Mutating a minibinder against ferredoxin

The target is ferredoxin: MAFQRVGLSTRLFDRRPAVVTWVQGRPVLVARVEGQLYAIEAVCAHMGCVLLTETDGYRAVCPAHGAAYDLRTGALLQPAAVHPERSCGESNLSLPLPTYPARDVDGFLEVDLGG

The starting minibinder is: NVILFLEIPEYTDPDYAKKLLKSLKSIPDIEDQLIILKFAMEGLREMARKDKKYKKIAEKHLKELEKYLKELEKQ

Here is the predicted structure of the unmutated complex.
Amino acid sequence: MAFQRVGLSTRLFDRRPAVVTWVQGRPVLVARVEGQLYAIEAVCAHMGCVLLTETDGYRAVCPAHGAAYDLRTGALLQPAAVHPERSCGESNLSLPLPTYPARDVDGFLEVDLGG
Amino acid sequence: NVILFLEIPEYTDPDYAKKLLKSLKSIPDIEDQLIILKFAMEGLREMARKDKKYKKIAEKHLKELEKYLKELEKQ
Repeated sequence: MAFQRVGLSTRLFDRRPAVVTWVQGRPVLVARVEGQLYAIEAVCAHMGCVLLTETDGYRAVCPAHGAAYDLRTGALLQPAAVHPERSCGESNLSLPLPTYPARDVDGFLEVDLGG
Repeated sequence: NVILFLEIPEYTDPDYAKKLLKSLKSIPDIEDQLIILKFAMEGLREMARKDKKYKKIAEKHLKELEKYLKELEKQ
């Protein structure tokens, strides 16, 4: 599979640190940190329940339970709280979270999902 | 550290413009809307230049997006 152009300007990262967008039907968190673009699976390890919609530097954070993942590797950095109010019933055991190549081509965001 | 949540449909989606506008209008910051909209339109122009069989479809989407762009710029 090759890079796909997302209809998103990389100039947005001058104003916002990250965006969650859908690429090939999958939600992907894309962030710019220290001038580099990173893309990671946006679904928290609790499959289908919550998206990673916050960032703090190289950390992608689940707002509901506080789980945090490394944008560079997908590794779990901080576990979710042990007593979630509600779960989709699926703890995702697939760690690290998938990461994807991302690049800036003439102000256009491109992501390679590898599939 | 609130990030943007944006669903961008694939360019081949026959409802591309409608779905993009629905997602775009949910973004509270108008300047963010403008940036996304202008670059989405430029991507459609590039697709039309590269693939002549999609030119008519891309131009249809562009007309719909141009209407909204004009509305935003009047604000």

All structures and all gains or losses in binding described here are computed predictions, untested by experiment.

With the starting design as the template, what do the binder mutations Glu7Arg, Asp29Ser, Asp32Asn and Glu46Phe do together?

Prediction: The mutant ranks far worse and cannot be placed reliably on the target. In the template, Glu7 lies against target Trp22, Asp29 and Asp32 form salt bridges with target Arg15 and Arg16, and Glu46 pairs with target Arg5. Stripping acids from around these arginines is a likely cause, though no single mutation can be blamed.

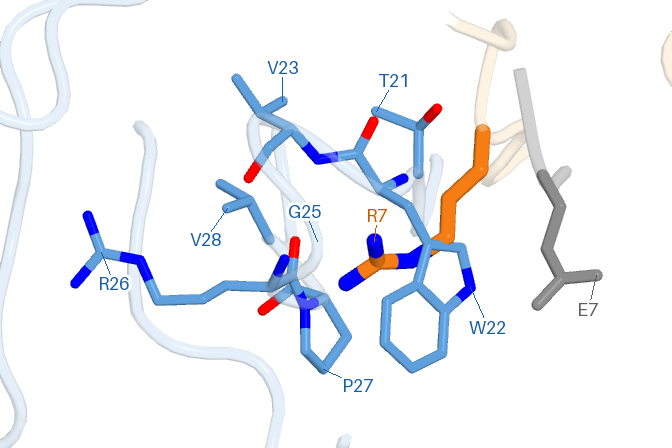
Glu7Arg is overlaid on the template's pose near target Trp22 and Arg26, with the old side chain gray, the new one orange and target residues blue. Dashes in these pictures mark polar contacts in a single prediction; a bond that most other predictions lack is treated as absent in the text.

How does Leu37Val, in the binder's second helix, compare with the template?

Prediction: It is inferior by the score. Leu37 has no steady contact with the target, yet the valine version has no dependable pose. Contacts do not explain this, although valine's poorer fit to helices might.

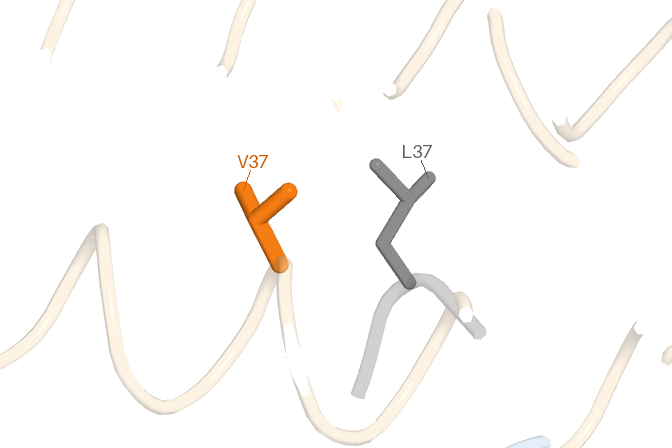
Leu37Val is shown with no target residue close enough to draw.

What follows from Met41Leu in the same helix?

Prediction: This mutation is expected to hurt. Neither side chain steadily touches the target, so the effect appears indirect. Binder Phe39 gains a contact with target Arg15, while binder Leu4 loses its packing against target Leu12 and its backbone hydrogen bond with target Ala18.

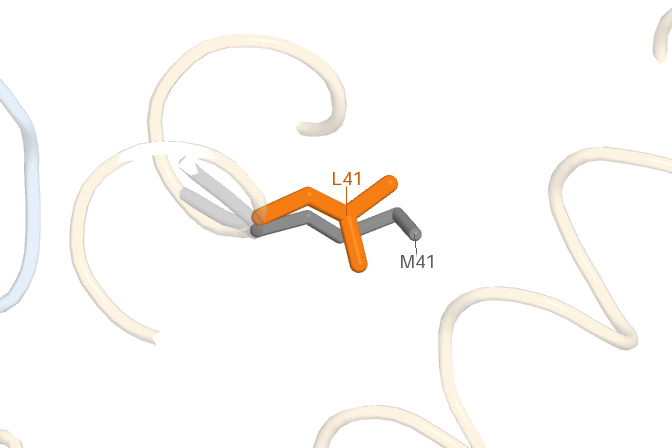
Met41Leu is shown with the old binder laid onto the new pose and no target residue within drawing range.

Suppose Ile8, in the binder's N-terminal loop, becomes histidine. How does Ile8His fare?

Prediction: The mutant is far less likely to bind, by the model, and its placement is uncertain. Ile8 rests on target Gly7 and Leu8. A flat, polar imidazole is probably a poor substitute for a branched hydrocarbon on this nonpolar patch.

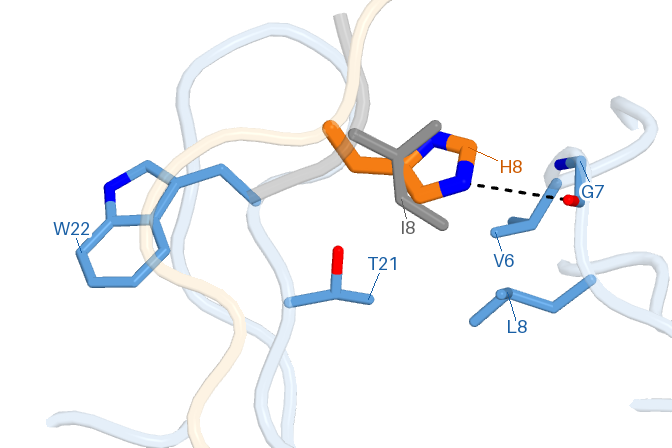
Ile8His is shown with target Val6, Gly7, Leu8, Thr21 and Trp22.

What happens when Glu31Asp shortens an acid in the binder's second helix?

Prediction: The design ranks worse, with no trustworthy pose. Glu31 only grazes target Arg15, so the contacts explain little. Since the charge is retained, aspartate's shorter reach or weaker preference for helices may be responsible.

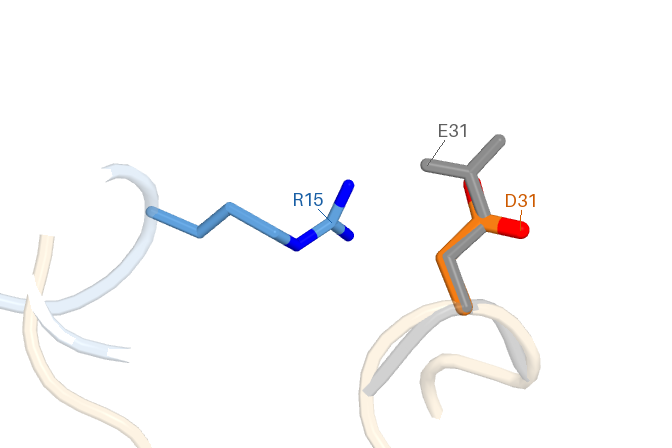
Glu31Asp is overlaid on the template's pose beside target Arg15.

How does the binder respond to Ile8His, Glu10Leu, Asp29Trp and Phe39Ser combined?

Prediction: This mutant is far inferior by the score, and no reliable complex emerges. Ile8His already ranks far worse alone. The other mutations remove Glu10, which brushes target Gln24; Asp29, which pairs with target Arg15 and Arg16; and the Phe39 ring, which meets target Ser9, Arg11, Gly107 and Phe108. Their separate effects are unknown.

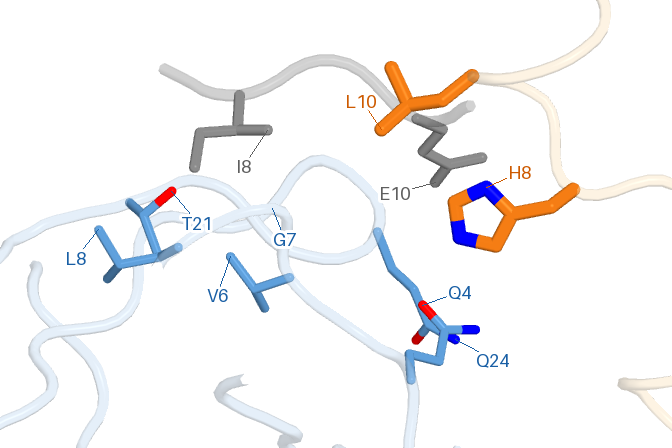
Ile8His and Glu10Leu are overlaid on the template's pose near target Gly7, Leu8 and Gln24.

Where does a binder carrying Asn1Ser, Ile3Val, Leu6Ile and Gly43Glu rank?

Prediction: It ranks better and becomes the template. Asn1 only skims the target, whereas Ser1 meets target Pro17 and forms a backbone hydrogen bond with target Thr55. Val3 keeps the contacts with target Ala18 and Thr53, adding target Val20, Glu54 and a backbone bond to Thr53. Ile6 trades packing on target Val19 for Leu8 and adds a hydrogen bond from its backbone to target Thr21.

In the second helix, Glu43 supplies a side chain where glycine has none, forming a salt bridge with target Arg5 and leaning on target Phe108. Both the longer backbone pairing and the new charge pair plausibly contribute, but this mutant cannot separate them.

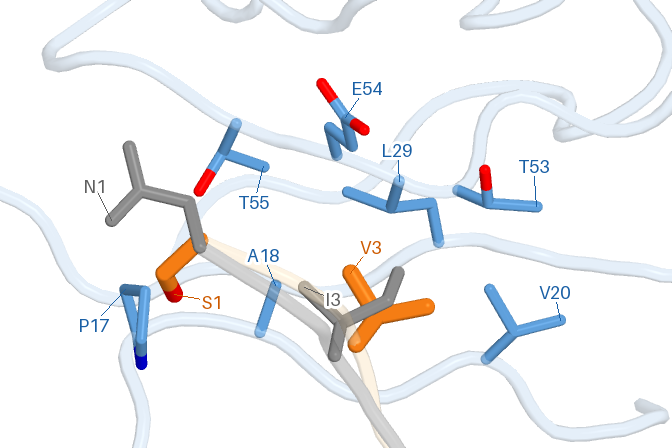
Ile3Val and Asn1Ser are shown with target Pro17, Ala18, Val20, Thr53, Glu54 and Thr55.

On this template, what is the effect of Phe5Tyr, Glu7Asn, Asp29Gly and Glu46Asp?

Prediction: Together they are expected to hurt. Tyr5 keeps the ring's packing and adds a hydrogen bond to the backbone of target Leu52, and Asn7 still touches target Trp22. However, Gly29 gives up the salt bridge to target Arg15, and Asp46 loses a faint contact with target Phe108. The lost charge pair may outweigh the added hydrogen bond.

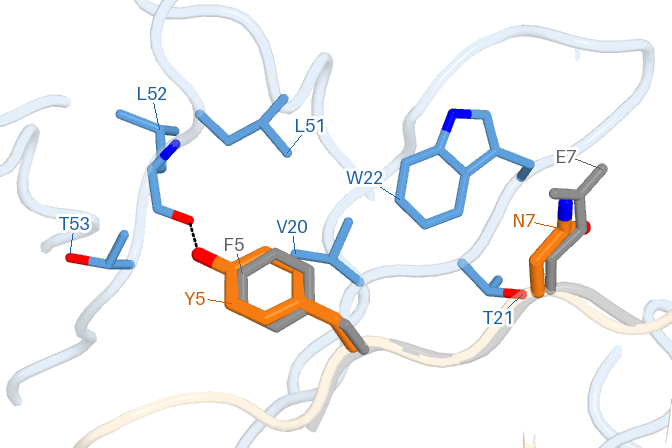
Phe5Tyr and Glu7Asn are shown with target Val20, Trp22, Leu51, Leu52 and Thr53.

What does enlarging the ring in the binder's second helix through Phe39Trp do?

Prediction: Binding becomes far less likely, by the model. Phe39 sits against target Gly7, Leu8, Ser9 and Phe108. Tryptophan keeps the latter two and reaches target Gly107, but loses Gly7 and Leu8. The double ring seems too bulky to settle in the same place.

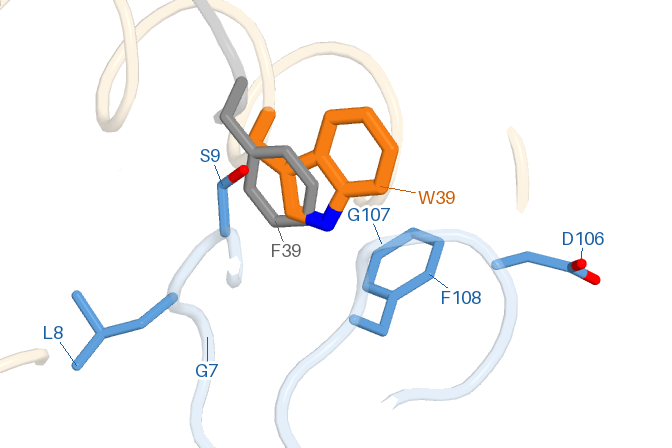
Phe39Trp is shown with target Gly7, Leu8, Ser9, Gly107 and Phe108.

How does the binder fare when Leu4Glu puts an acid near target Arg16?

Prediction: It ranks far worse. Leu4 packs against target Leu12, Arg16 and Val19, and its backbone bonds to target Ala18 and Val20. Glu4 retains only the Arg16 packing and the Val20 bond, and makes no salt bridge. Despite the nearby positive charge, this site apparently calls for a hydrophobic side chain.

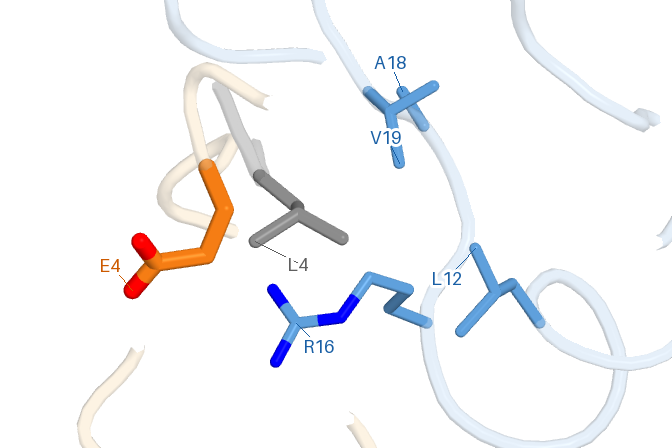
Leu4Glu is shown with target Leu12, Arg16, Ala18 and Val19.

What results from giving the binder Ile6Gln, Phe39Trp, Glu43Lys and Glu46Gln?

Prediction: The combination is expected to hurt greatly, and its pose is unresolved. Phe39Trp is already very unfavorable alone. In addition, Gln6 replaces a hydrophobic partner of target Leu8 with a polar one, and Lys43 reverses the charge that pairs with target Arg5. Either could add to the loss, while Glu46 has little contact to give up.

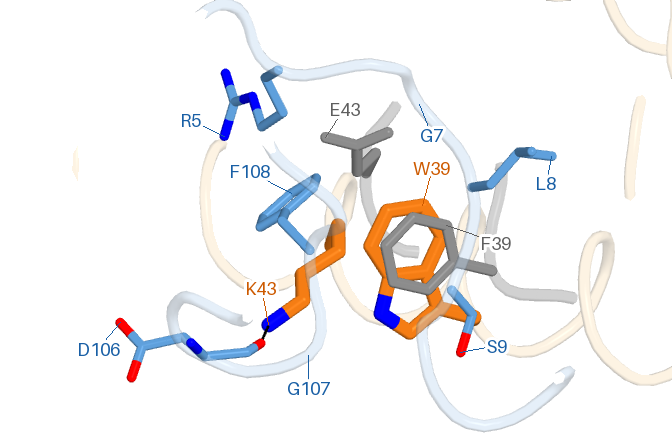
Phe39Trp and Glu43Lys are shown with target Arg5, Gly7, Leu8, Ser9 and Phe108.

How does Ser1Tyr, at the binder's N terminus, compare?

Prediction: Tyrosine is inferior by the score. Both residues touch target Pro17 and bond through the backbone to target Thr55. The ring gains no new partner, and the unchanged contacts leave the decline unexplained.

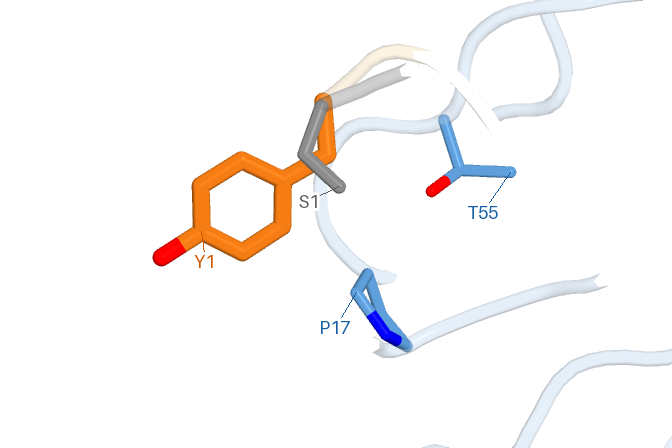
Ser1Tyr is shown with target Pro17 and Thr55.

What about Val2Asn, one residue along the binder?

Prediction: This mutant is more likely to bind, by the model, and takes over as the template. Val2 hardly reaches target Arg16 and Thr53, whereas Asn2 rests on target Pro17 and hydrogen-bonds to the backbone of target Thr55. Its neighbors adjust: Ser1 releases those same two residues and bonds to the backbone of target Thr53, while Val3 loses its own backbone bond there. An amide able to engage exposed target backbone seems worth the exchange.

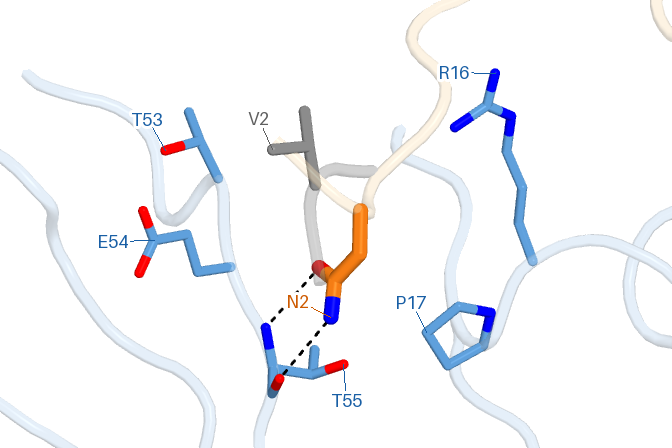
Val2Asn is shown with target Arg16, Pro17, Thr53, Glu54 and Thr55.

What happens when Phe5Val replaces an aromatic ring in the same loop?

Prediction: The result is superior by the score and is carried forward as the template. Phe5 covers target Val20, Leu51 and Thr53, while Val5 meets target Val20 and Trp22. Binder Val3 also loses its contact with target Val20, so added packing is not an obvious explanation. Valine favors extended backbones and may suit a segment that pairs with a target strand.

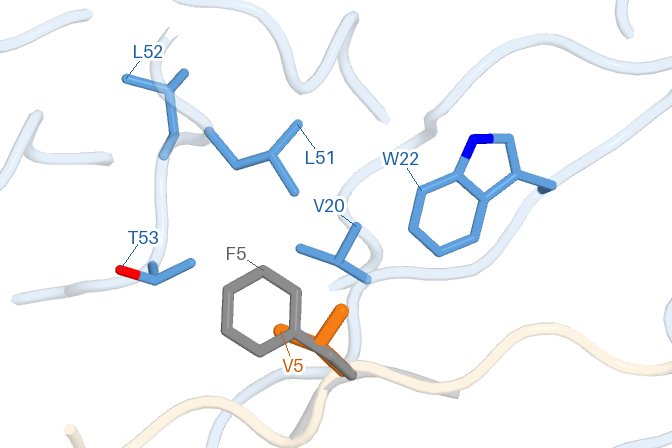
Phe5Val is shown with target Val20, Trp22, Leu51, Leu52 and Thr53.

How do Leu4Phe, Glu31Leu, Phe39Leu and Glu43Lys affect this template?

Prediction: The mutant ranks far worse. Phe4 still packs against target Leu12 and Val19 but lacks the backbone bond to target Ala18. Leu31 stays against target Arg15 without a complementary charge, and Leu39 loses target Gly7. Lys43 leaves target Phe108 and sets a positive charge beside target Arg5 in place of the salt bridge. Repulsion and poorer fit are both plausible causes.

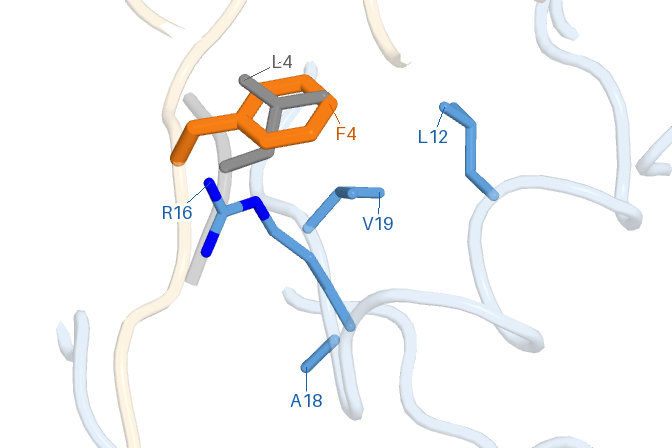
Leu4Phe is shown with target Leu12, Arg16, Ala18 and Val19.

What is the effect of Ile6Leu, which restores the binder's original residue there?

Prediction: The reversal is expected to hurt. Both isomers touch target Leu8 and make the same backbone hydrogen bonds to target Val20 and Thr21, so contacts do not distinguish them. Isoleucine branches at the beta carbon, as valine does, which may help hold the loop extended.

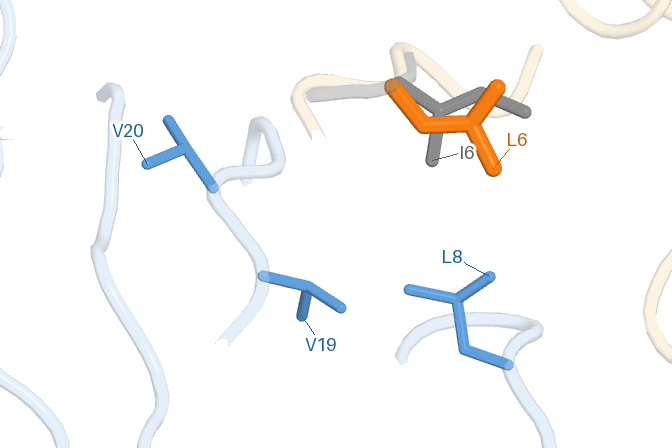
Ile6Leu is shown with target Leu8, Val19 and Val20.

Where does the binder stand with Thr12Lys in a loop, Leu21Ile in the first helix, and Glu64Ile and Lys74Ala in the third?

Prediction: It ranks about the same, and the template is kept. None of these positions makes a lasting target contact before or after mutation, which fits the lack of change.

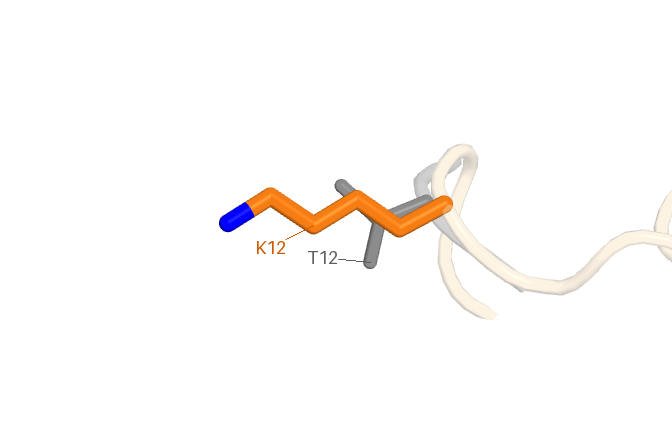
Thr12Lys is shown with no target residue near enough to draw.

The best design overall carries Asn1Ser, Val2Asn, Ile3Val, Phe5Val, Leu6Ile and Gly43Glu. It ranks far better than the start, and its interface is predicted with confidence. Its sequence is: SNVLVIEIPEYTDPDYAKKLLKSLKSIPDIEDQLIILKFAMEELREMARKDKKYKKIAEKHLKELEKYLKELEKQ

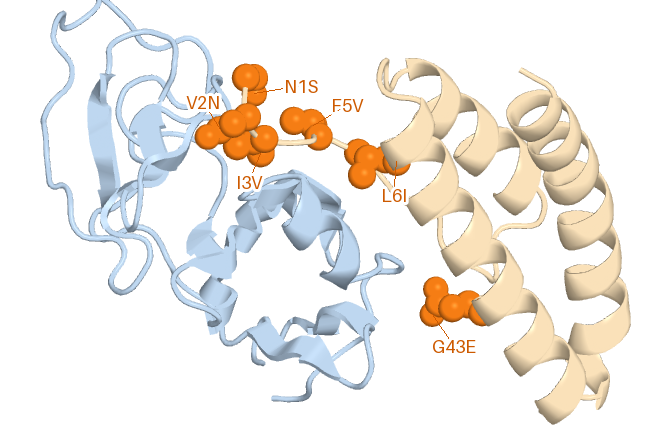
The final complex is shown with the target pale blue, the binder pale orange and the side chains that differ from the start as orange spheres.

Against this target, the predictions favor an extended N-terminal segment whose backbone pairs with target Ala18 and Val20. It begins with small polar residues, Ser1 and Asn2, that bond to the target backbone at Thr53 and Thr55. Aliphatic residues follow: Val3, then Leu4 against target Leu12 and Val19, beta-branched Val5 and Ile6, and Ile8 against target Gly7 and Leu8.

In and near the binder's second helix, they favor hydrophobic Ile35 and Ile36 over target Leu12, and phenylalanine at position 39 between target Leu8 and Phe108. Acids flank this patch, with Asp29 and Asp32 facing the target's Arg15 and Arg16 pair and Glu43 facing target Arg5. The predictions argue against an acid at binder position 4, histidine at 8, tryptophan at 39 and tyrosine at 1. Less certainly, since those mutations come in groups, they disfavor removing or reversing the flanking acids. Even conservative mutations at positions 31, 37 and 41 rank worse, so this helix deserves care where it makes little or no target contact.